The target was the KorC repressor protein of Halopseudomonas xinjiangensis.

Target sequence: MEIPPPYTPKQAYVPTVSLLPYDGGWQAPDREAVRAVLTKAKLDPRLASDFLGVSRKEVNRWTTGEGDVPFACWALLCWRAGVGFTEVWW

Starting antibody Fv, numbered sequentially along each chain: VH: EVQLVQSGPEVKKPGASIKVSCRASGYTFTDYATTWVRQAPGQGLEWMGWISLSIFARNSAQKFQGRVTMTTDTSTSTAYMEVRSLRSDDTAVYYCARMAVRALWANEKVYWGQGTLVTVSS VL: DIVMTQSPLSLPVTLGQPASISCRSSRGPRSRFGKIYVNWFQQRPGQSPRRLIHNVSNRDSGVPDRFSGSGSRTDFTLKISRVEAEDVGVYYCMQVLNFTLTFGQGTKVEIK

Computed backbone of the complex, before any changes:
């Protein structure tokens, strides 16, 4: 099992392709965007797993770039963090 | 009372960079997007990009991706737009405009800067 | 990419007469919630642009009621019911879709 490296979040702009509707060209964000949104939402991987109803292992895969965050999870994280145009997603 | 005051006109040589500033006053800078539009002499309006701290996102027209950078300085309520590797066809008046994130969906007024003439000549 | 095509590109008008400017989008501008984000801008000679109409048909504050917008799907229209001397300038349609803004080429309105 690979331990993720320490990461100090930077203020990062979210990729706009990750704010598109799922059927409108959505693309999953990279690990740096995931880490930034988690920091802005005040969620560590344990709290995020509880918030989203997924395993901590899955959240860690997103933060290390070993897997892409699913659209629905990303939408909830953005909503929690106050990121994006809510009208585009709702 | 809302104002957007841009930096003054500049003359540049091909290959140089230009950074246009847009100082905002009369509103909460972080609640709105700043949009950049240019207009070459005798030509129409061309969108370059926008940047918004209210949604932590920015986007630029595909034509400019790779050589345009938009940034902000919240301590001075100033937006910046930098164009690198200037060419003669980058000669234009560059405008900034205040848009709420919801301005494209709502009734909030769009305010414009006075424009900045950038001339690129050999 | 999306293209906004205006017609006509030059529009000589007589004071007091109506004027109509068309704009066609190469791709329908409708968001997933059925909203259409097509705007109209006026640029008087030597001035910064001014938005007249947002979201197809809504006049901005301070815009005279002789200006109206309409349209659906890919075809949009700006109308001036009675042209006044101050209406000289270039008019642009603009579409917002997927965080991208696209202007039409402009229509130059002149008094005949």
């Amino acid at each position: 099992m690979e331990i993720p490296p320490p990461y100090t979040p930077k203020q990062a702009y979210v990729p706009t392709v990750s704010l598109l509707p799922y059927d409108g060209g959505w693309q999953a964000p990279d690990r740096e965007a995931v880490r930034a949104v988690l920091t802005k939402a005040k969620l560590d991987p344990r709290l995020a797993s509880d918030f989203l109803g997924v395993s901590r292992k899955e959240v860690n895969r997103w933060t290390t770039g070993e897997g892409d965050v699913p659209f629905a999870c990303w939408a909830l994280l953005c909503w929690r963090a106050g990121v994006g145009f809510t009208e585009v997603w709702w | 009372e809302v104002q957007l005051v841009q930096s003054g006109p500049e003359v540049k040589k091909p290959g140089a960079s230009i950074k246009v500033s847009c100082r905002a006053s009369g509103y909460t800078f972080t609640d709105y997007a700043t949009t950049w539009v240019r207009q070459a002499p005798g030509q129409g309006l061309e969108w370059m990009g926008w940047i918004s701290l209210s949604i932590f996102a920015r986007n630029s027209a595909q034509k400019f991706q790779g050589r345009v950078t938009m940034t902000t300085d919240t301590s001075t309520s100033t937006a910046y737009m930098e164009v690198r590797s200037l060419r003669s066809d980058d000669t234009a008046v560059y405008y900034c405009a205040r848009m709420a994130v919801r301005a494209l969906w709502a009734n909030e007024k769009v305010y414009w800067g006075q424009g900045t003439l950038v001339t690129v000549s050999s | 990419d999306i293209v906004m095509t205006q017609s006509p590109l030059s529009l000589p008008v007589t004071l007091g007469q109506p004027a109509s400017i068309s704009c066609r989008s190469s791709r329908g501008p409708r968001s997933r919630f059925g909203k259409i984000y097509v705007n109209w801008f006026q640029q008087r000679p030597g001035q910064s642009p001014r938005r007249l109409i947002h979201n197809v048909s809504n006049r901005d504050s301070g815009v005279p009621d002789r200006f109206s917008g309409s349209g659906s799907r890919t075809d949009f229209t700006l109308k001036i019911s009675r042209v006044e001397a101050e209406d000289v300038g270039v008019y642009y349609c603009m579409q917002v879709l997927n965080f991208t803004l696209t202007f039409g080429q402009g229509t130059k309105v002149e008094i005949k």

All structures and binding outcomes below were predicted computationally, not measured.

## Candidate 1: light-chain F99R

F99R replaced Phe99 of CDR-L3, which lay against target Thr16, Leu19, Leu20, Phe85 and Val88. In simulations, the variant bound less favorably than the starting design. No reliable pose emerged, probably because this largely nonpolar patch accommodated a charge poorly.

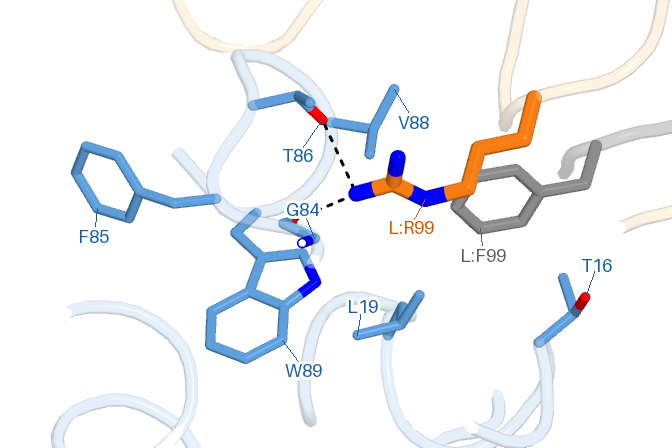
Light-chain F99R (old side chain gray, new orange) with target residues in blue, including Thr16, Leu19, Phe85 and Val88. Here and below, any dashes link polar atoms that lie close in one sampled model; a bond that most other predictions lack is treated as absent in the text.

## Candidate 2: heavy-chain I51T

Ile51 of CDR-H2 rested on target Tyr13. In the predictions, I51T appeared neutral. The smaller, more polar threonine only grazed Tyr13, while heavy-chain Ile55 lost target Phe85 and light-chain Phe33 lost target Trp89. These contacts apparently contributed little.

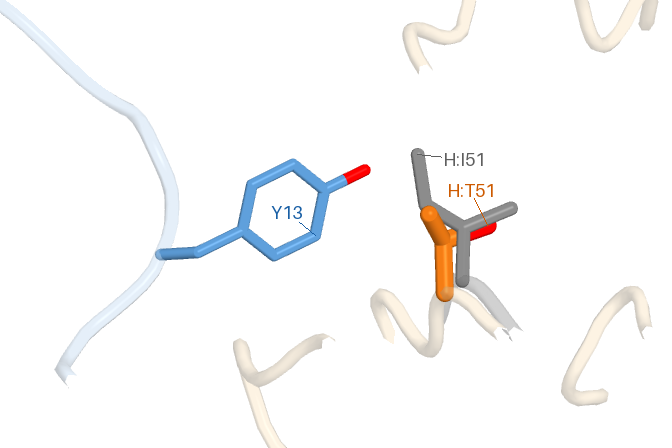
Heavy-chain I51T beside target Tyr13.

## Candidate 3: heavy-chain F56D

Phe56 of CDR-H2 contacted target Lys40 and formed a backbone-to-backbone hydrogen bond with target Val14. With F56D, the modelled interaction lost strength against the current lead, still the starting design. The variant could not be placed with confidence. Although aspartate can pair with lysine, the site seemed to need nonpolar bulk.

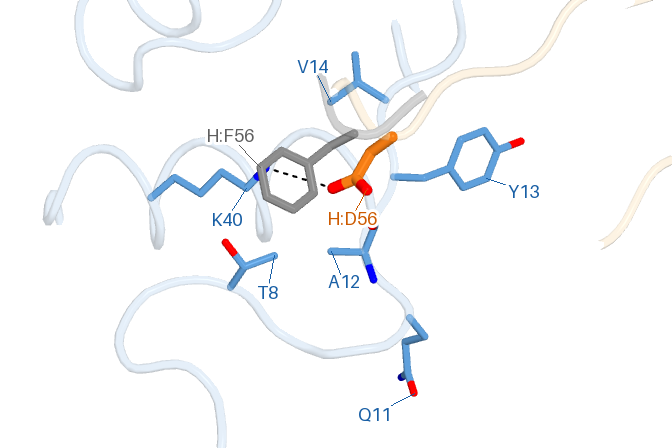
Heavy-chain F56D with target Tyr13, Val14 and Lys40.

## Candidate 4: heavy-chain R58G

R58G removed a CDR-H2 side chain that leaned on target Tyr13. The variant was predicted to associate about as readily as the current lead. Gly58 made a backbone hydrogen bond to target Val14, and heavy-chain Phe56 reached target Tyr13 and Ala36, while light-chain Phe33 lost target Trp89. The gains may have offset the losses.

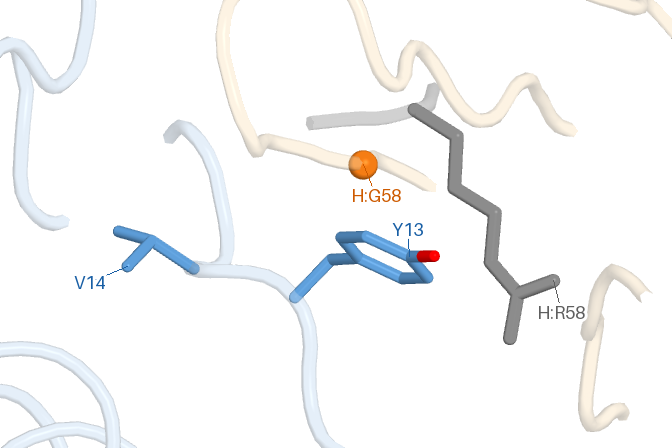
Heavy-chain R58G with target Tyr13 and Val14.

## Candidate 5: light-chain F33V

Phe33 of CDR-L1 covered target Glu87, Val88, Trp89 and Trp90. Carrying F33V, the computed complex appeared about as stable as the current lead. Valine kept only a marginal contact with Trp90, suggesting that the ring's broad coverage was dispensable.

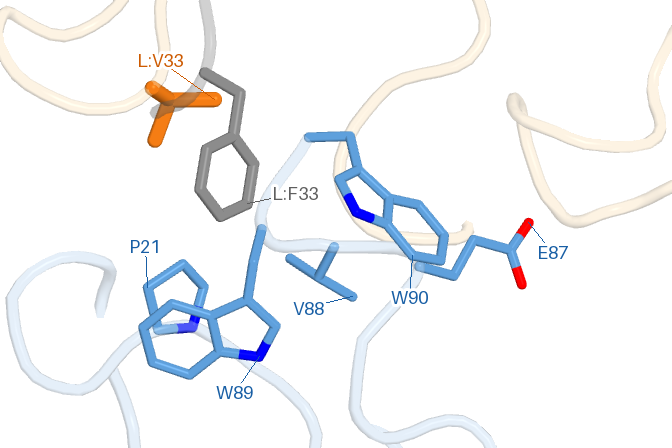
Light-chain F33V near target Glu87, Val88, Trp89 and Trp90.

## Candidate 6: light-chain F33I

F33I substituted isoleucine for the same ring over target Glu87 to Trp90. It did not appreciably alter predicted binding. Ile33 retained Glu87 and Trp90, and light-chain Phe99 lost target Leu20. Position 33 thus seemed tolerant of different nonpolar sizes, and the starting design remained the lead.

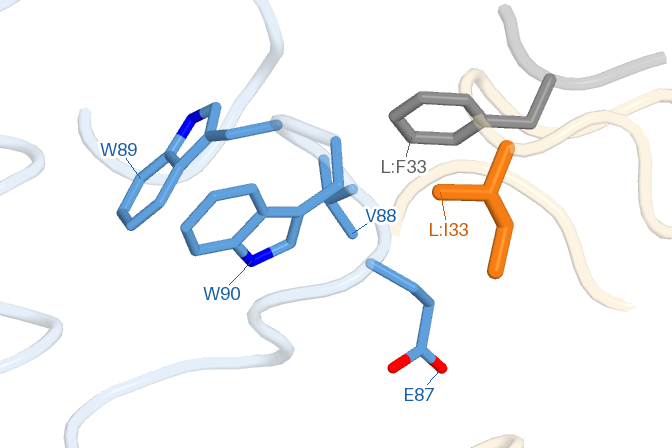
Light-chain F33I near target Glu87, Val88, Trp89 and Trp90.

## Candidate 7: heavy-chain F56L

F56L exchanged the ring touching target Lys40, at the position backbone-bonded to target Val14, for a branched aliphatic side chain. In simulations, the variant bound far more favorably and became the current lead.

Leu56 kept both interactions and added target Ala36, in a shifted pose. Heavy-chain Ser54 gained a backbone hydrogen bond to target Lys40, and heavy-chain Arg102 met target Thr86. Heavy-chain Ile55 moved from target Gly84 and Phe85 to Val83, and light-chain Arg32 left target Pro21. Leucine probably fitted the helical surface at Ala36 and Lys40 better than a flat ring, letting the loop settle differently.

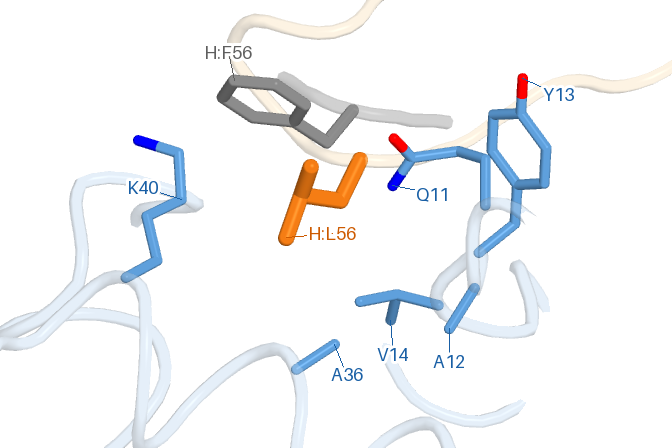
Heavy-chain F56L with target Val14, Ala36 and Lys40.

## Candidate 8: heavy-chain I55W

Ile55 of CDR-H2 now contacted target Val83. In the predictions, I55W appeared to boost binding, and it was carried forward alongside F56L.

Trp55 spanned target Leu19, Val83 and Gly84. The pose shifted again, restoring the contact between light-chain Phe99 and target Leu20. Heavy-chain Leu53, heavy-chain Arg102 and light-chain Tyr37 lost target Gln11, Thr86 and Glu87, respectively. The broad indole likely buried more nonpolar surface, helped by the room a glycine leaves.

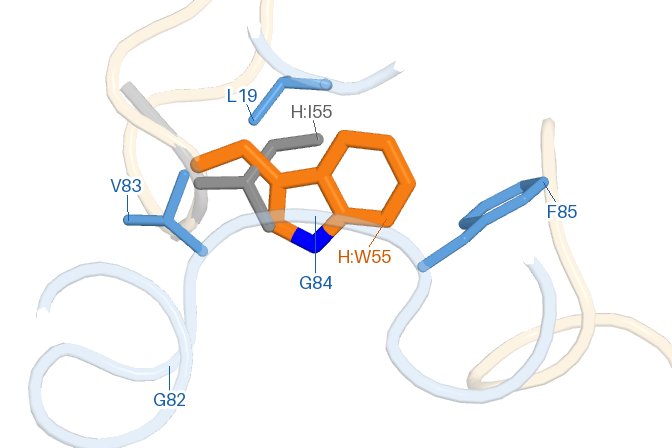
Heavy-chain I55W with target Leu19, Val83 and Gly84.

## Candidate 9: heavy-chain L56V

L56V shortened the side chain lying against target Ala36 and Lys40. The modelled interaction lost strength relative to the current lead. Val56 preserved the Lys40 contact and the backbone bond to target Val14 but no longer met Ala36, so it was probably too short to fill the site.

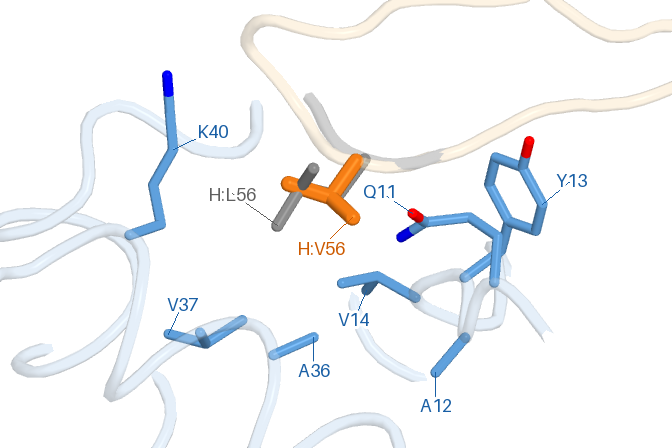
Heavy-chain L56V with target Val14, Ala36 and Lys40.

## Candidate 10: heavy-chain W55Y

W55Y changed the aromatic group spanning target Leu19, Val83 and Gly84. The variant was predicted to associate less readily than the current lead. Tyr55 merely brushed target Val14 and Val83, although heavy-chain Leu104 picked up target Glu87. Aromatic character alone appeared insufficient without the indole's size and shape.

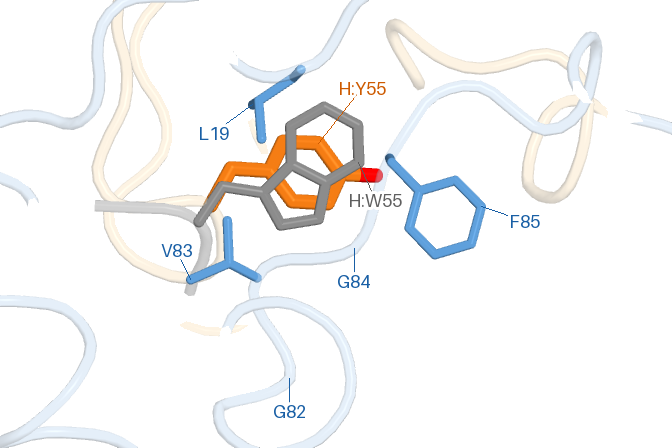
Heavy-chain W55Y with target Leu19, Val83 and Gly84.

## Candidate 11: light-chain G34I

Gly34 of CDR-L1 had no consistent contact with the target. Carrying G34I, the computed complex appeared more stable, and this candidate became the current lead.

Ile34 settled against target Pro21. Light-chain Ser31 and Phe33 gained contact with target Asp23, and light-chain Arg32 made a backbone hydrogen bond to it. Isoleucine supplied a nonpolar partner for the proline ring and, being less flexible than glycine, may also have held the loop toward Asp23.

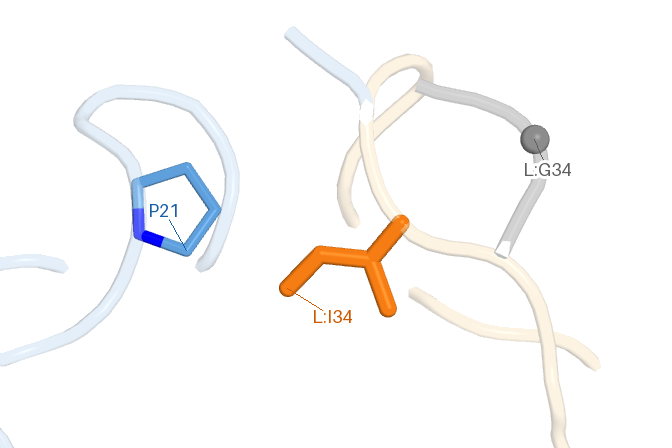
Light-chain G34I beside target Pro21, with the previous binder superimposed on the new pose.

## Candidate 12: light-chain F99I

In the current lead, Phe99 touched target Thr16, Leu19 and Leu20. F99I reduced predicted binding. Ile99 kept Thr16 and Leu19 but not Leu20. Heavy-chain Trp50 also lost Thr16, while light-chain Lys35 gained target Trp90. Together with F99R, this suggested that the patch needed a side chain both large and nonpolar.

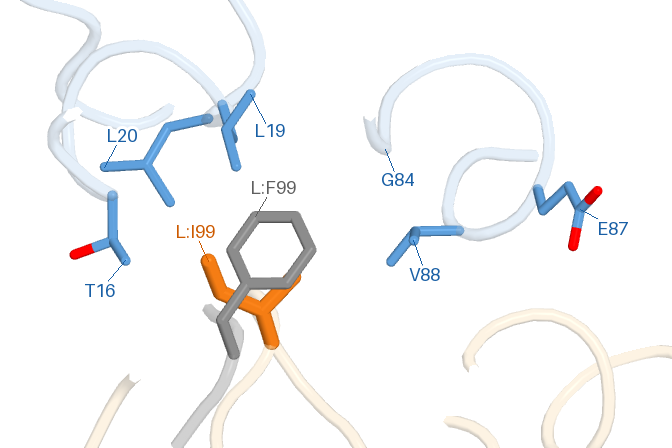
Light-chain F99I with target Thr16, Leu19 and Leu20.

## Candidate 13: heavy-chain S54N

Ser54 of CDR-H2 made a backbone hydrogen bond to target Lys40. In simulations, the S54N variant bound about as favorably as the current lead and was not retained. Asn54 kept the bond, as expected for a main-chain interaction. A new hydrogen bond from heavy-chain Arg102 to the backbone of target Gly84 brought no evident benefit.

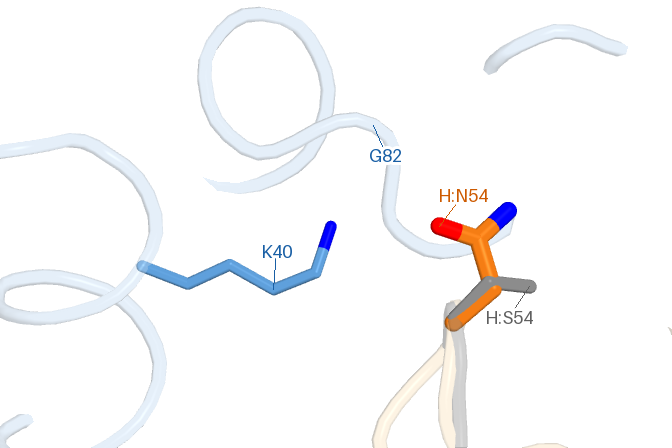
Heavy-chain S54N with target Lys40 and Gly82.

## Candidate 14: heavy-chain W105S

Trp105 of CDR-H3 only skimmed target Glu87 and Val88. In the predictions, W105S appeared neutral, and the lead was unchanged. Ser105 made no persistent target contact, implying that the tryptophan had been peripheral despite its size.

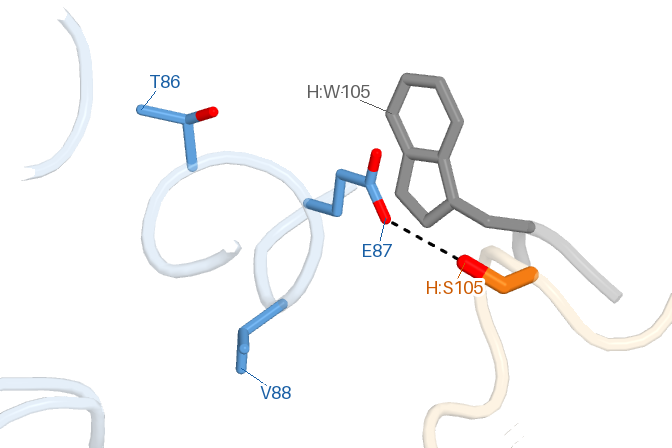
Heavy-chain W105S near target Thr86, Glu87 and Val88.

## Candidate 15: heavy-chain L56R

L56R placed a long, positively charged side chain where leucine met target Ala36 and Lys40. The modelled interaction was weaker than that of the current lead. Arg56 held the backbone bond to target Val14 but lost both Ala36 and Lys40, while light-chain Lys35 gained target Trp90. Repulsion from Lys40 and the loss of nonpolar packing were plausible causes.

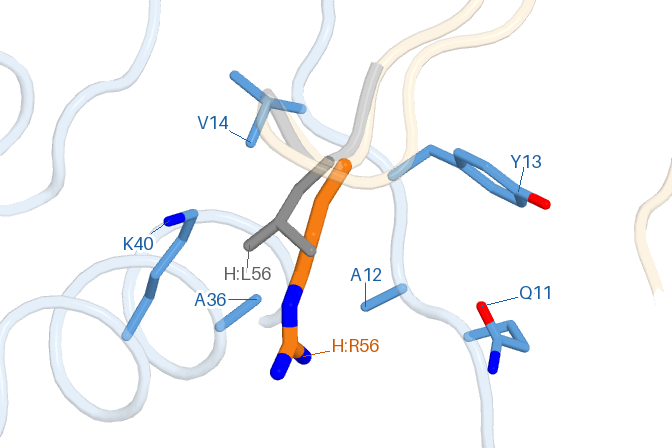
Heavy-chain L56R with target Val14, Ala36 and Lys40.

## Final design and target preferences

The best design was candidate 11, combining heavy-chain F56L and I55W with light-chain G34I. Its interface was modelled with confidence, and its predicted binding was far better than that of the starting design.

Final sequence: VH: EVQLVQSGPEVKKPGASIKVSCRASGYTFTDYATTWVRQAPGQGLEWMGWISLSWLARNSAQKFQGRVTMTTDTSTSTAYMEVRSLRSDDTAVYYCARMAVRALWANEKVYWGQGTLVTVSS VL: DIVMTQSPLSLPVTLGQPASISCRSSRGPRSRFIKIYVNWFQQRPGQSPRRLIHNVSNRDSGVPDRFSGSGSRTDFTLKISRVEAEDVGVYYCMQVLNFTLTFGQGTKVEIK

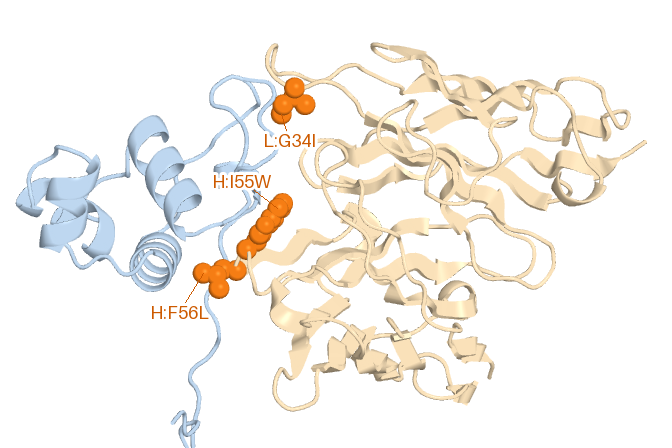
The final complex, with the target pale blue, the binder pale orange and the mutated side chains as orange spheres.

The predictions favored well-fitted nonpolar side chains at the main anchors. Heavy-chain position 56 preferred leucine against target Ala36 and Lys40, with its backbone bonded to target Val14. Heavy-chain position 55 preferred tryptophan over target Val83 and Gly84. Light-chain position 99 preferred phenylalanine across target Thr16, Leu19 and Leu20.

At light-chain position 34, isoleucine against target Pro21 was favored over glycine. In the final model, the surrounding loop supplied polar partners for target Asp23: a hydrogen bond from light-chain Ser31, and a salt bridge and backbone hydrogen bond from light-chain Arg32.

Heavy-chain positions 51, 54, 58 and 105 and light-chain position 33 tolerated the substitutions tried, although 51, 58 and 33 were varied only in the starting design. The predictions disfavored either charge at heavy-chain 56, arginine at light-chain 99, and undersized anchors, namely heavy-chain Val56, heavy-chain Tyr55 and light-chain Ile99.